Fitting a nanobody to an actinomycete acetyltransferase

The binding site on this acetyltransferase from Actinomycetes mixes acidic side chains with aliphatic and aromatic ones. A binder must cover the nonpolar surface without stripping water from charges that it cannot pair. The candidate here is a nanobody of 121 residues, numbered sequentially along the chain. All structures and binding outcomes below are computed predictions, with no affinity measurement behind them.

Target sequence: MSEVKIRPTVGVAEYPELVKIWRSSVDASHDFLSEQDRDAIESKLASDYFPAVDLWVAELDGQPIGFSGVADGNLEMLFIAAAERGTGVGSALLAHAVRELGAIAVDVNEQNQQATAFYLNRGFEVTGRSDTDEAGRPYPLLHLKISRARPRPSRRRSGGWRQQ

Starting nanobody: QVQLQESGGGVVGPGGSLRLACAFSGRTSGIRVAAWFRQTPGEERDFVAAITWRRGKTSYGDFVEGRFTITRDNAKNTVNLQMNFLKPEDTADYYCAAFSFPLGALPTAYWGQGTQVTVSS

The two are predicted to dock like this:
Amino acid sequence: MSEVKIRPTVGVAEYPELVKIWRSSVDASHDFLSEQDRDAIESKLASDYFPAVDLWVAELDGQPIGFSGVADGNLEMLFIAAAERGTGVGSALLAHAVRELGAIAVDVNEQNQQATAFYLNRGFEVTGRSDTDEAGRPYPLLHLKISRARPRPSRRRSGGWRQQ
Amino acid sequence: QVQLQESGGGVVGPGGSLRLACAFSGRTSGIRVAAWFRQTPGEERDFVAAITWRRGKTSYGDFVEGRFTITRDNAKNTVNLQMNFLKPEDTADYYCAAFSFPLGALPTAYWGQGTQVTVSS
């Protein structure tokens, strides 16, 4: 039986596939984003954003189908290929991030109602709100924090490994 | 809102060392990751190194091969790149960057103006 595997990204060679996952997810769930904002962010993912984040990939039968990133206890990225929505991949990536990577907080676009419900149903609660995103764009954020006991880190978060 | 200023670039011989510094001013409360990138004329920008703001986890581009070390100095509010065993291929403009990654689709990057490193005989 095929089983979802969660692993670190293999690096730059994988980035184009992760960009496709990101775009399919955003197109399905972020109607509030202008096409111009989507295009601008997409054009910088592989060159600027992905190299600066420690990415973890959900893989099925050798195919990337989702990814996450955690920094400083904050879940910074969680994107599932649109075709894989509702299959449990998002829950698996979230559980891994909480249990293994020490995620305790997430910021979600308020207008992304599906993502908000996803986190609220999985032990997060609203702790705050910002009227704009970090760039000052008109995309309000909800600030969520896990309401249960802090998960034990599986390893120190500086890790004892470095991506080469 | 945050401002980044690089320093420490210069000319050095092959095998030499340089230490770059990125000074942060303004509001840093939303920053999750600081990084160094480099660019040679006519080429795409290369990732050099990143460090998470609070916990100090690091990542390096493949070409670094253990020669560079990124560190953060909270007291001086700087992010530093120690570059050792420099090669002519390391000649580039080096840029400091800071990233905020709100979940969803809308990451934000802030860039310094760059500092030139030249490795020549």

At the start, the nanobody's CDR3 loop lies across the target's Tyr49, Met77 and their surroundings, CDR2 hydrogen-bonds to the target's Asp72, and Arg32 of CDR1 forms salt bridges with the target's Glu76 and Asp107. Each round makes two edits to the working design, the best so far, so neither edit is judged alone. Edited residues are always the nanobody's, and the partners they touch are the target's.

Round 1 makes T52K in CDR2 and A105L in CDR3. Thr52 hydrogen-bonds to Asp72, and Ala105 rests against Trp22, Val26 and His30. The predicted effect on binding is unfavorable. Lys52 pairs with Asp54 instead, Leu105 lies along Leu75 to Phe79, and the pose shifts, taking the nanobody's Phe101 off Tyr49 and Ala52. The larger side chains probably cannot fit the original arrangement, and both are dropped.

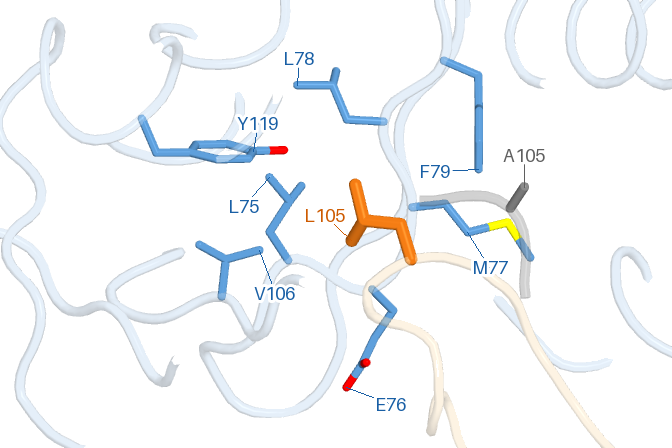
A105L near target Leu75 to Phe79, with the old binder laid onto the new pose; in close-ups the old side chain is gray, the new one orange and target residues blue. In every panel, a dashed line is a polar contact in that particular model; the text goes by what most predictions agree on, which may be fewer bonds.

Round 2 makes R55L in CDR2 and G104V in CDR3. Arg55 lies against Asp72 and bonds to it through the backbone, while Gly104 only grazes Trp22, His30, Phe79 and Asn109. Predicted binding improves. Leu55 keeps the Asp72 contacts and adds a backbone bond to Gln163, so the arginine's charge seems dispensable. Val104 makes only light contact, though it may stiffen the loop. Both edits enter the working design.

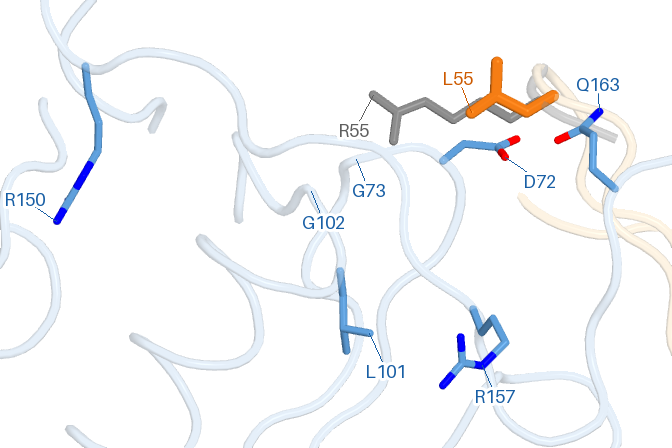
R55L with target Asp72, Gly73 and Gln163.

Round 3 pairs T58M in CDR2 with V104H. Thr58 bonds backbone to backbone with Arg162 and touches Gln164, and Val104 brushes His30, Phe79 and nearby residues. Binding holds steady, per the model. Met58 repeats the threonine's contacts, as suits a main-chain interaction. His104 gains hydrogen bonds to His30 and Tyr119, which may only repay the cost of desolvating it. Neither edit is kept.

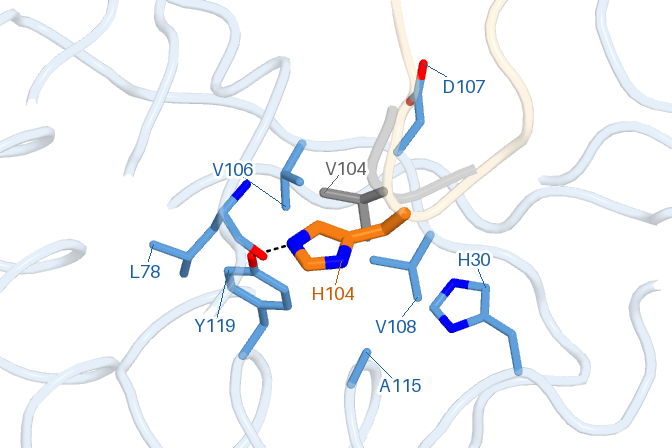
V104H with target His30, Asp107 and Tyr119.

Round 4 makes F101K and L106N in CDR3. Phe101 packs against Tyr49, Val53 and Glu76, and Leu106 against Leu33, Ile41, Arg137 and Tyr139. From what the model says, the pair likely diminishes binding greatly. Lys101 turns to a salt bridge with Asp107, and Asn106 hydrogen-bonds to Asp133 but leaves Leu33 and Ile41. The new polar bonds apparently cannot replace the nonpolar packing, and the edits are discarded.

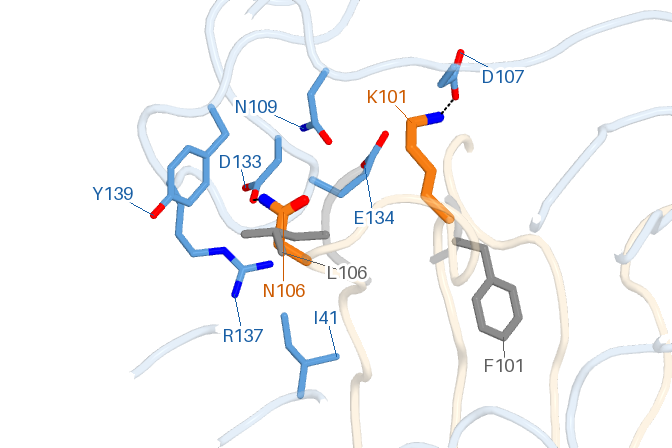
F101K and L106N with target Ile41, Asp107, Asp133 and Tyr139.

Round 5 brings S100G and Y110T, also in CDR3. Ser100 sits against Glu134, which Tyr110 just reaches. The change is computed to be unfavorable. Gly100 retains only a glancing contact, and Thr110 has no stable partner. Trimming both side chains may leave the loop less well supported, so the working design stands.

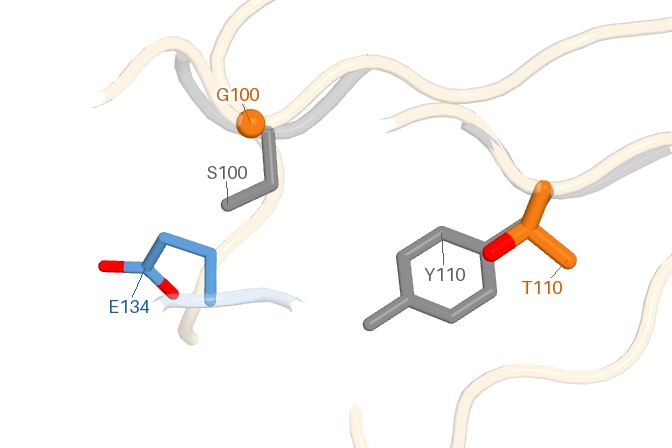
S100G and Y110T with target Glu134.

Round 6 combines A50I in CDR2 with Y110P. Ala50 packs against Trp161, and Tyr110 has its faint contact with Glu134. Predicted binding deteriorates sharply. The model cannot place this nanobody with confidence, so no new contacts can be read. Isoleucine might crowd Trp161, or proline might distort the base of CDR3, but both ideas are conjecture. Neither edit is kept.

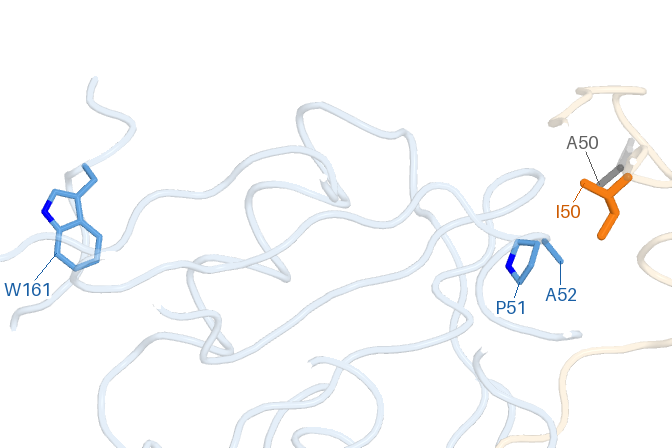
A50I with target Pro51, Ala52 and Trp161.

Round 7 makes K57W in CDR2 and L103G in CDR3. Lys57 lies along Arg162 and Gln163, while Leu103 touches Met77 and shares a backbone bond with Glu76. Binding rises, per the model. Trp57 adds packing against Trp161. Gly103 touches little, but the nanobody's Val104 now reaches Leu78 and bonds backbone to backbone with Asp107. The broad indole probably suits the target's C-terminal tail, and losing the leucine may let CDR3 reseat. Both edits are carried forward.

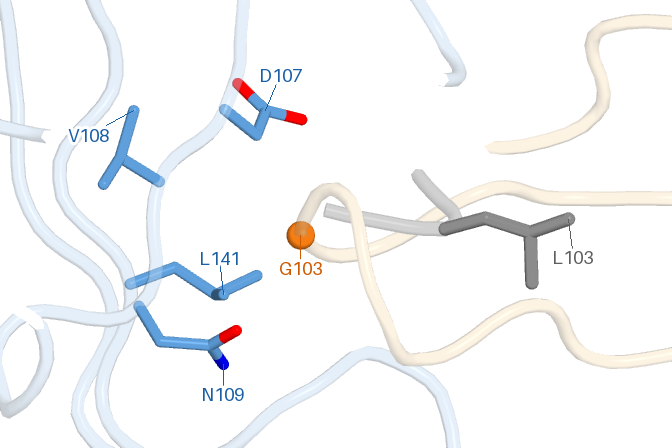
L103G near target Asp107, Val108 and Asn109, with the old binder laid onto the new pose.

Round 8 makes T52V and L55K in CDR2. Thr52 hydrogen-bonds to Asp72 and touches Trp161, and Leu55 holds Asp72 through packing and a backbone bond. The model suggests that these edits greatly diminish binding. Val52 packs against both partners but has no hydroxyl to offer, Lys55 scarcely meets Asp72, and the nanobody's Trp53 loses its backbone bond there. Although its Arg54 gains a salt bridge to Asp72, that seems a poor substitute for the hydrogen-bond network. The pair is rejected.

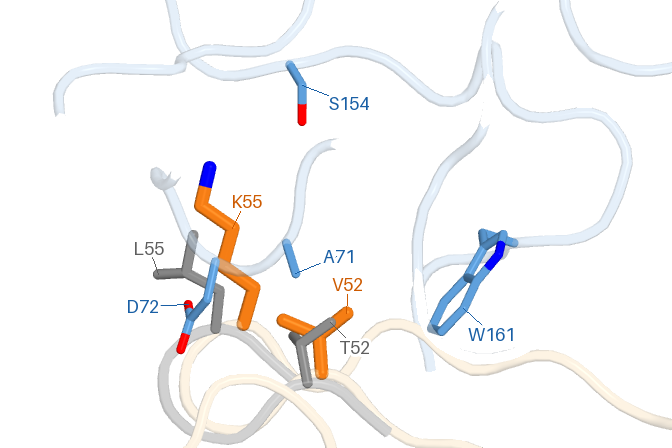
T52V and L55K with target Ala71, Asp72 and Trp161.

Round 9 makes V33N in CDR1 and T52L. Val33 packs against the target's Ala52, and Thr52 has its contacts with Asp72 and Trp161. The predicted effect is strongly unfavorable. Asn33 bonds to the backbone of Ala52, Leu52 trades Asp72 for Ala71, and the nanobody's Val104 loses Met77, Leu78 and Asp107. The missing threonine hydroxyl is again a plausible cause, though the disturbance extends into CDR3. Both edits are dropped.

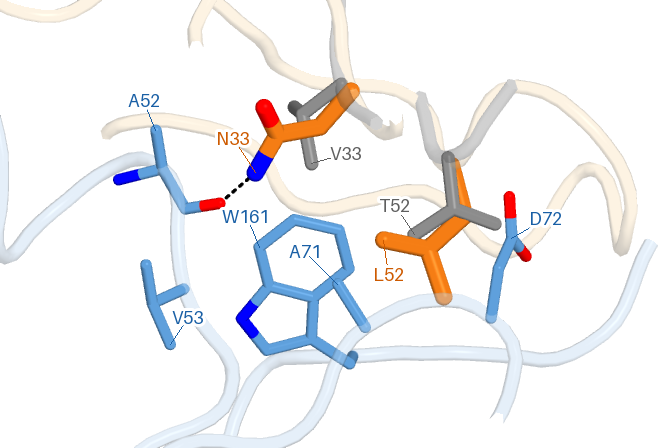
V33N and T52L with target Ala52, Ala71, Asp72 and Trp161.

Round 10 pairs G30D in CDR1 with F101V. Gly30 skims Glu134, and Phe101 now packs against Val53, Glu76 and Met77. Modelled binding deteriorates markedly. Asp30 puts a negative charge beside Glu134, while Val101 leaves the phenylalanine's site for Asp107 and Glu134. Charge repulsion and the loss of the ring could each contribute, and neither edit is retained.

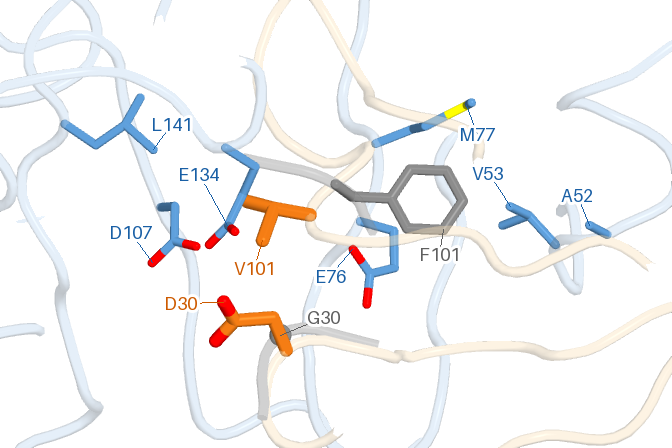
G30D and F101V with target Val53, Glu76, Met77 and Glu134.

Round 11 makes S59L in CDR2 and Y110W. Ser59 touches Trp161, and Tyr110 grazes Glu134 and Ala135. Binding drops, according to the model. Leu59 extends its packing to Gly160, and Trp110 still only skims Glu134. These contacts do not explain the decline, and the working design is unchanged.

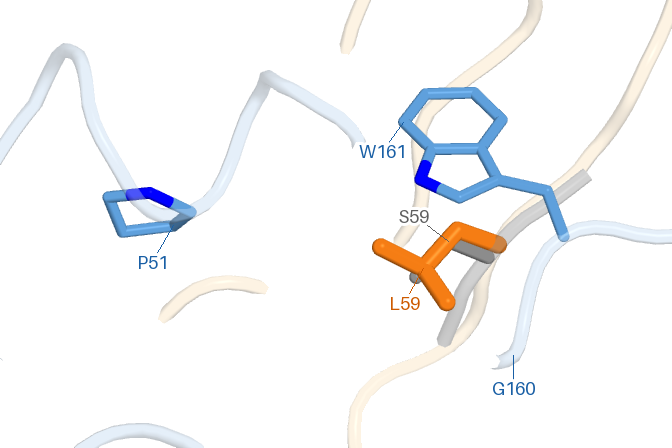
S59L with target Pro51, Gly160 and Trp161.

Round 12 makes S100K and G103S. Ser100 by now hardly meets Glu134, and Gly103 sits loosely near Asp107, Val108 and Asn109. By the model's account, the pair likely enhances binding. Lys100 forms a salt bridge with Glu134, and Ser103 packs against Val108 and hydrogen-bonds to Asn109. Elsewhere, the nanobody's Arg32 gains a bond to Asn74 and its Trp57 reaches Arg157 and Ser158. Each new side chain appears to supply what a nearby polar group can use, and both join the working design.

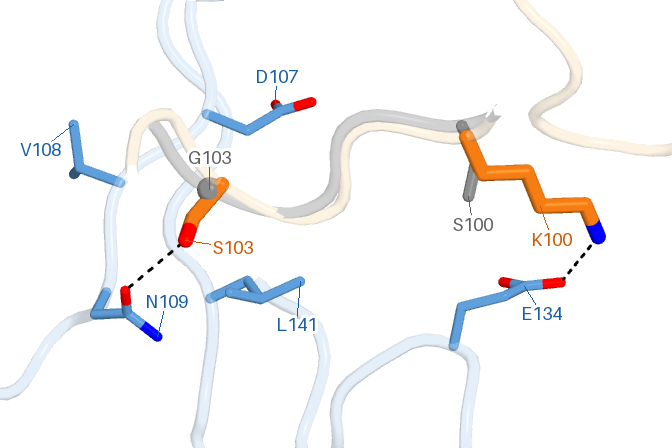
S100K and G103S with target Val108, Asn109 and Glu134.

Round 13 makes L106Y and P107T in CDR3. Leu106 touches Leu33, and Pro107 packs against Ile41 and Tyr49. The computed effect is unfavorable. Tyr106 lies against Arg137 and Tyr139 instead, while Thr107 gains a backbone bond to Tyr49 but loses Ile41. Giving up the aliphatic contacts, and perhaps the proline's rigidity, probably outweighs the gains. The edits are set aside.

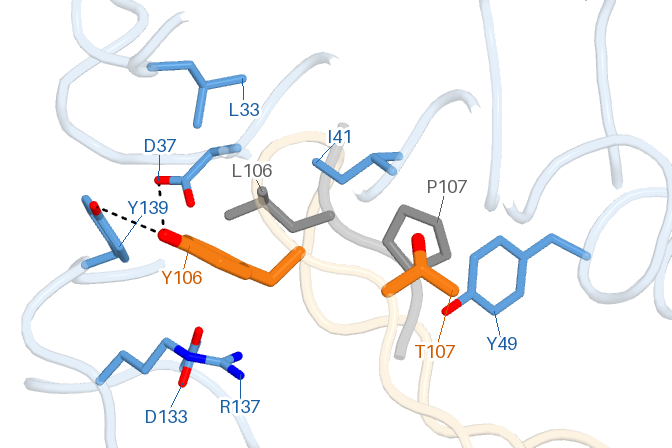
L106Y and P107T with target Leu33, Ile41, Tyr49 and Tyr139.

Round 14 brings K100R and T108E in CDR3. Lys100 pairs with Glu134, and Thr108 lightly touches Tyr49 and Arg137. Predicted binding remains comparable. Arg100 finds no lasting partner, and Glu108 only brushes Tyr49. The salt bridge may therefore be worth little by itself, unless the second edit offsets its loss. Neither edit is adopted.

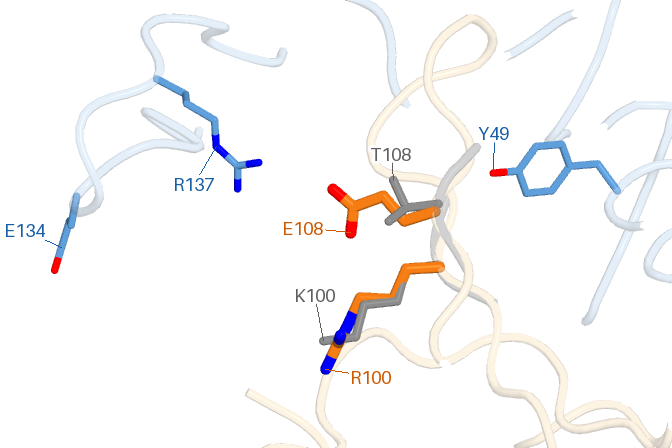
K100R and T108E with target Tyr49, Glu134 and Arg137.

Round 15 makes R32W and W57Y. Arg32 bridges Glu76 and Asp107 and bonds to Asn74, while Trp57 spreads over Arg155 to Ser158 and Trp161 to Gln163. Binding drops steeply, per the model. Trp32 still touches Asn74 and Glu76 but cannot balance the acids. Tyr57 bonds to Gln163 yet covers less of the tail and misses Trp161. Either loss could account for the fall, and both edits are rejected.

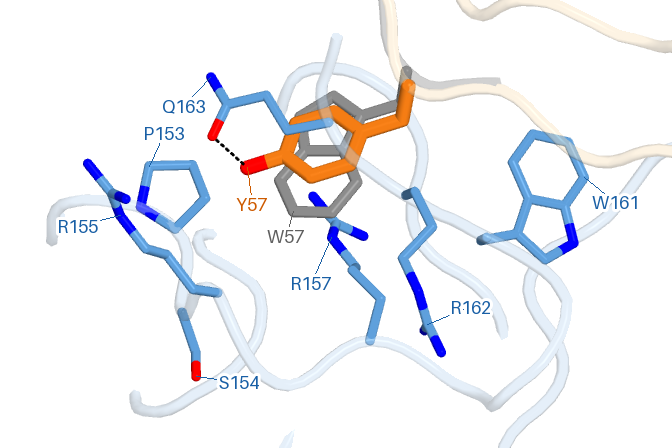
W57Y with target Arg155, Arg157, Trp161 and Gln163.

Round 16 makes P102F and S103D in CDR3. Pro102 rests on Asp133, and Ser103 engages Val108 and Asn109. On the model's evidence, this likely diminishes binding. Phe102 lies against Glu134 and Leu141, and Asp103 bonds to the Asn109 backbone but leaves Val108. A carboxylate may be costly so near the target's Asp107, although the phenylalanine could share the blame. The working design stays as it is.

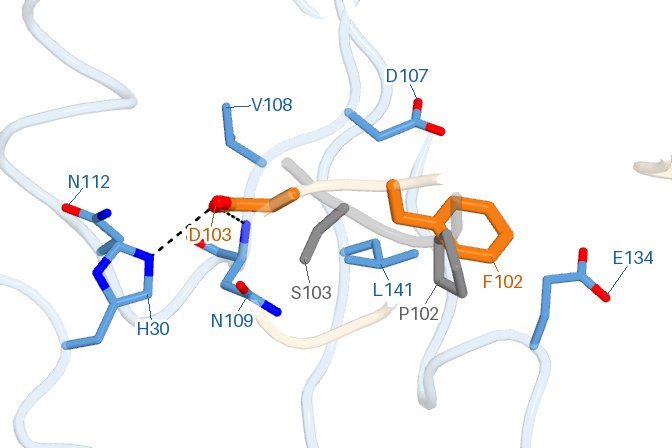
P102F and S103D with target Asp107, Val108, Asn109 and Glu134.

Round 17 pairs G56F in CDR2 with P102E. Gly56 grazes Asp72 and Arg162 to Gln164, and Pro102 touches Asp133. The prediction is essentially no effect. Phe56 makes a backbone bond with Gln164, while Glu102 packs against Leu141 and Glu134, close to the latter's like charge. A small gain and a small penalty may cancel, and the edits are not kept.

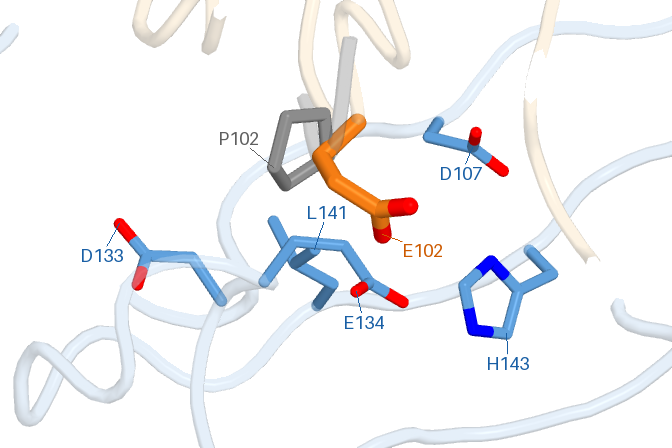
P102E with target Asp133, Glu134 and Leu141.

The best design overall is the one from round 12, carrying R55L, K57W, S100K, L103S and G104V relative to the start. It is predicted to bind far better than the starting nanobody, and its interface is modelled with confidence.

Final nanobody: QVQLQESGGGVVGPGGSLRLACAFSGRTSGIRVAAWFRQTPGEERDFVAAITWRLGWTSYGDFVEGRFTITRDNAKNTVNLQMNFLKPEDTADYYCAAFKFPSVALPTAYWGQGTQVTVSS

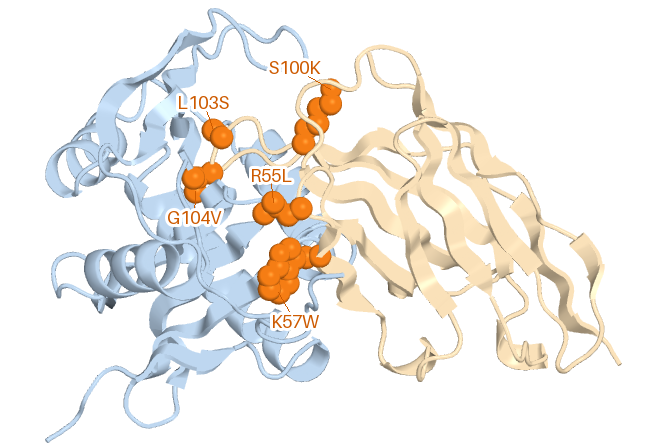
The whole final complex, with the target pale blue, the binder pale orange and side chains that differ from the start as orange spheres.

Allowing that the edits come in pairs, the predictions favor a binder that gives the target's acids well-placed partners. That means arginine at binder position 32 for Glu76 and Asp107, and a small hydroxyl side chain at 52, backed by the main chain of 53 to 55, for Asp72. Leucine serves at 55, and lysine at 100 suits Glu134 without seeming essential. The unedited framework adds the binder's Phe37, Arg45 and Trp111 around Asp48, and its Phe47 against Pro51.

For packing, the predictions favor aromatic rings at binder positions 99 and 101 over the target's Asp48 to Val53, tryptophan at 57 along the tail around Trp161, and leucine and proline at 106 and 107 against Leu33 and Ile41. The tip of CDR3 appears to want a small, uncharged residue at 103, a modest one such as valine at 104 with its backbone bonded to Asp107, and alanine at 105. The predictions argue against added bulk at 50 or 105, replacing Thr52, Phe101 or Tyr110, placing acids at 30 or 103, and trading established nonpolar packing for an isolated polar bond.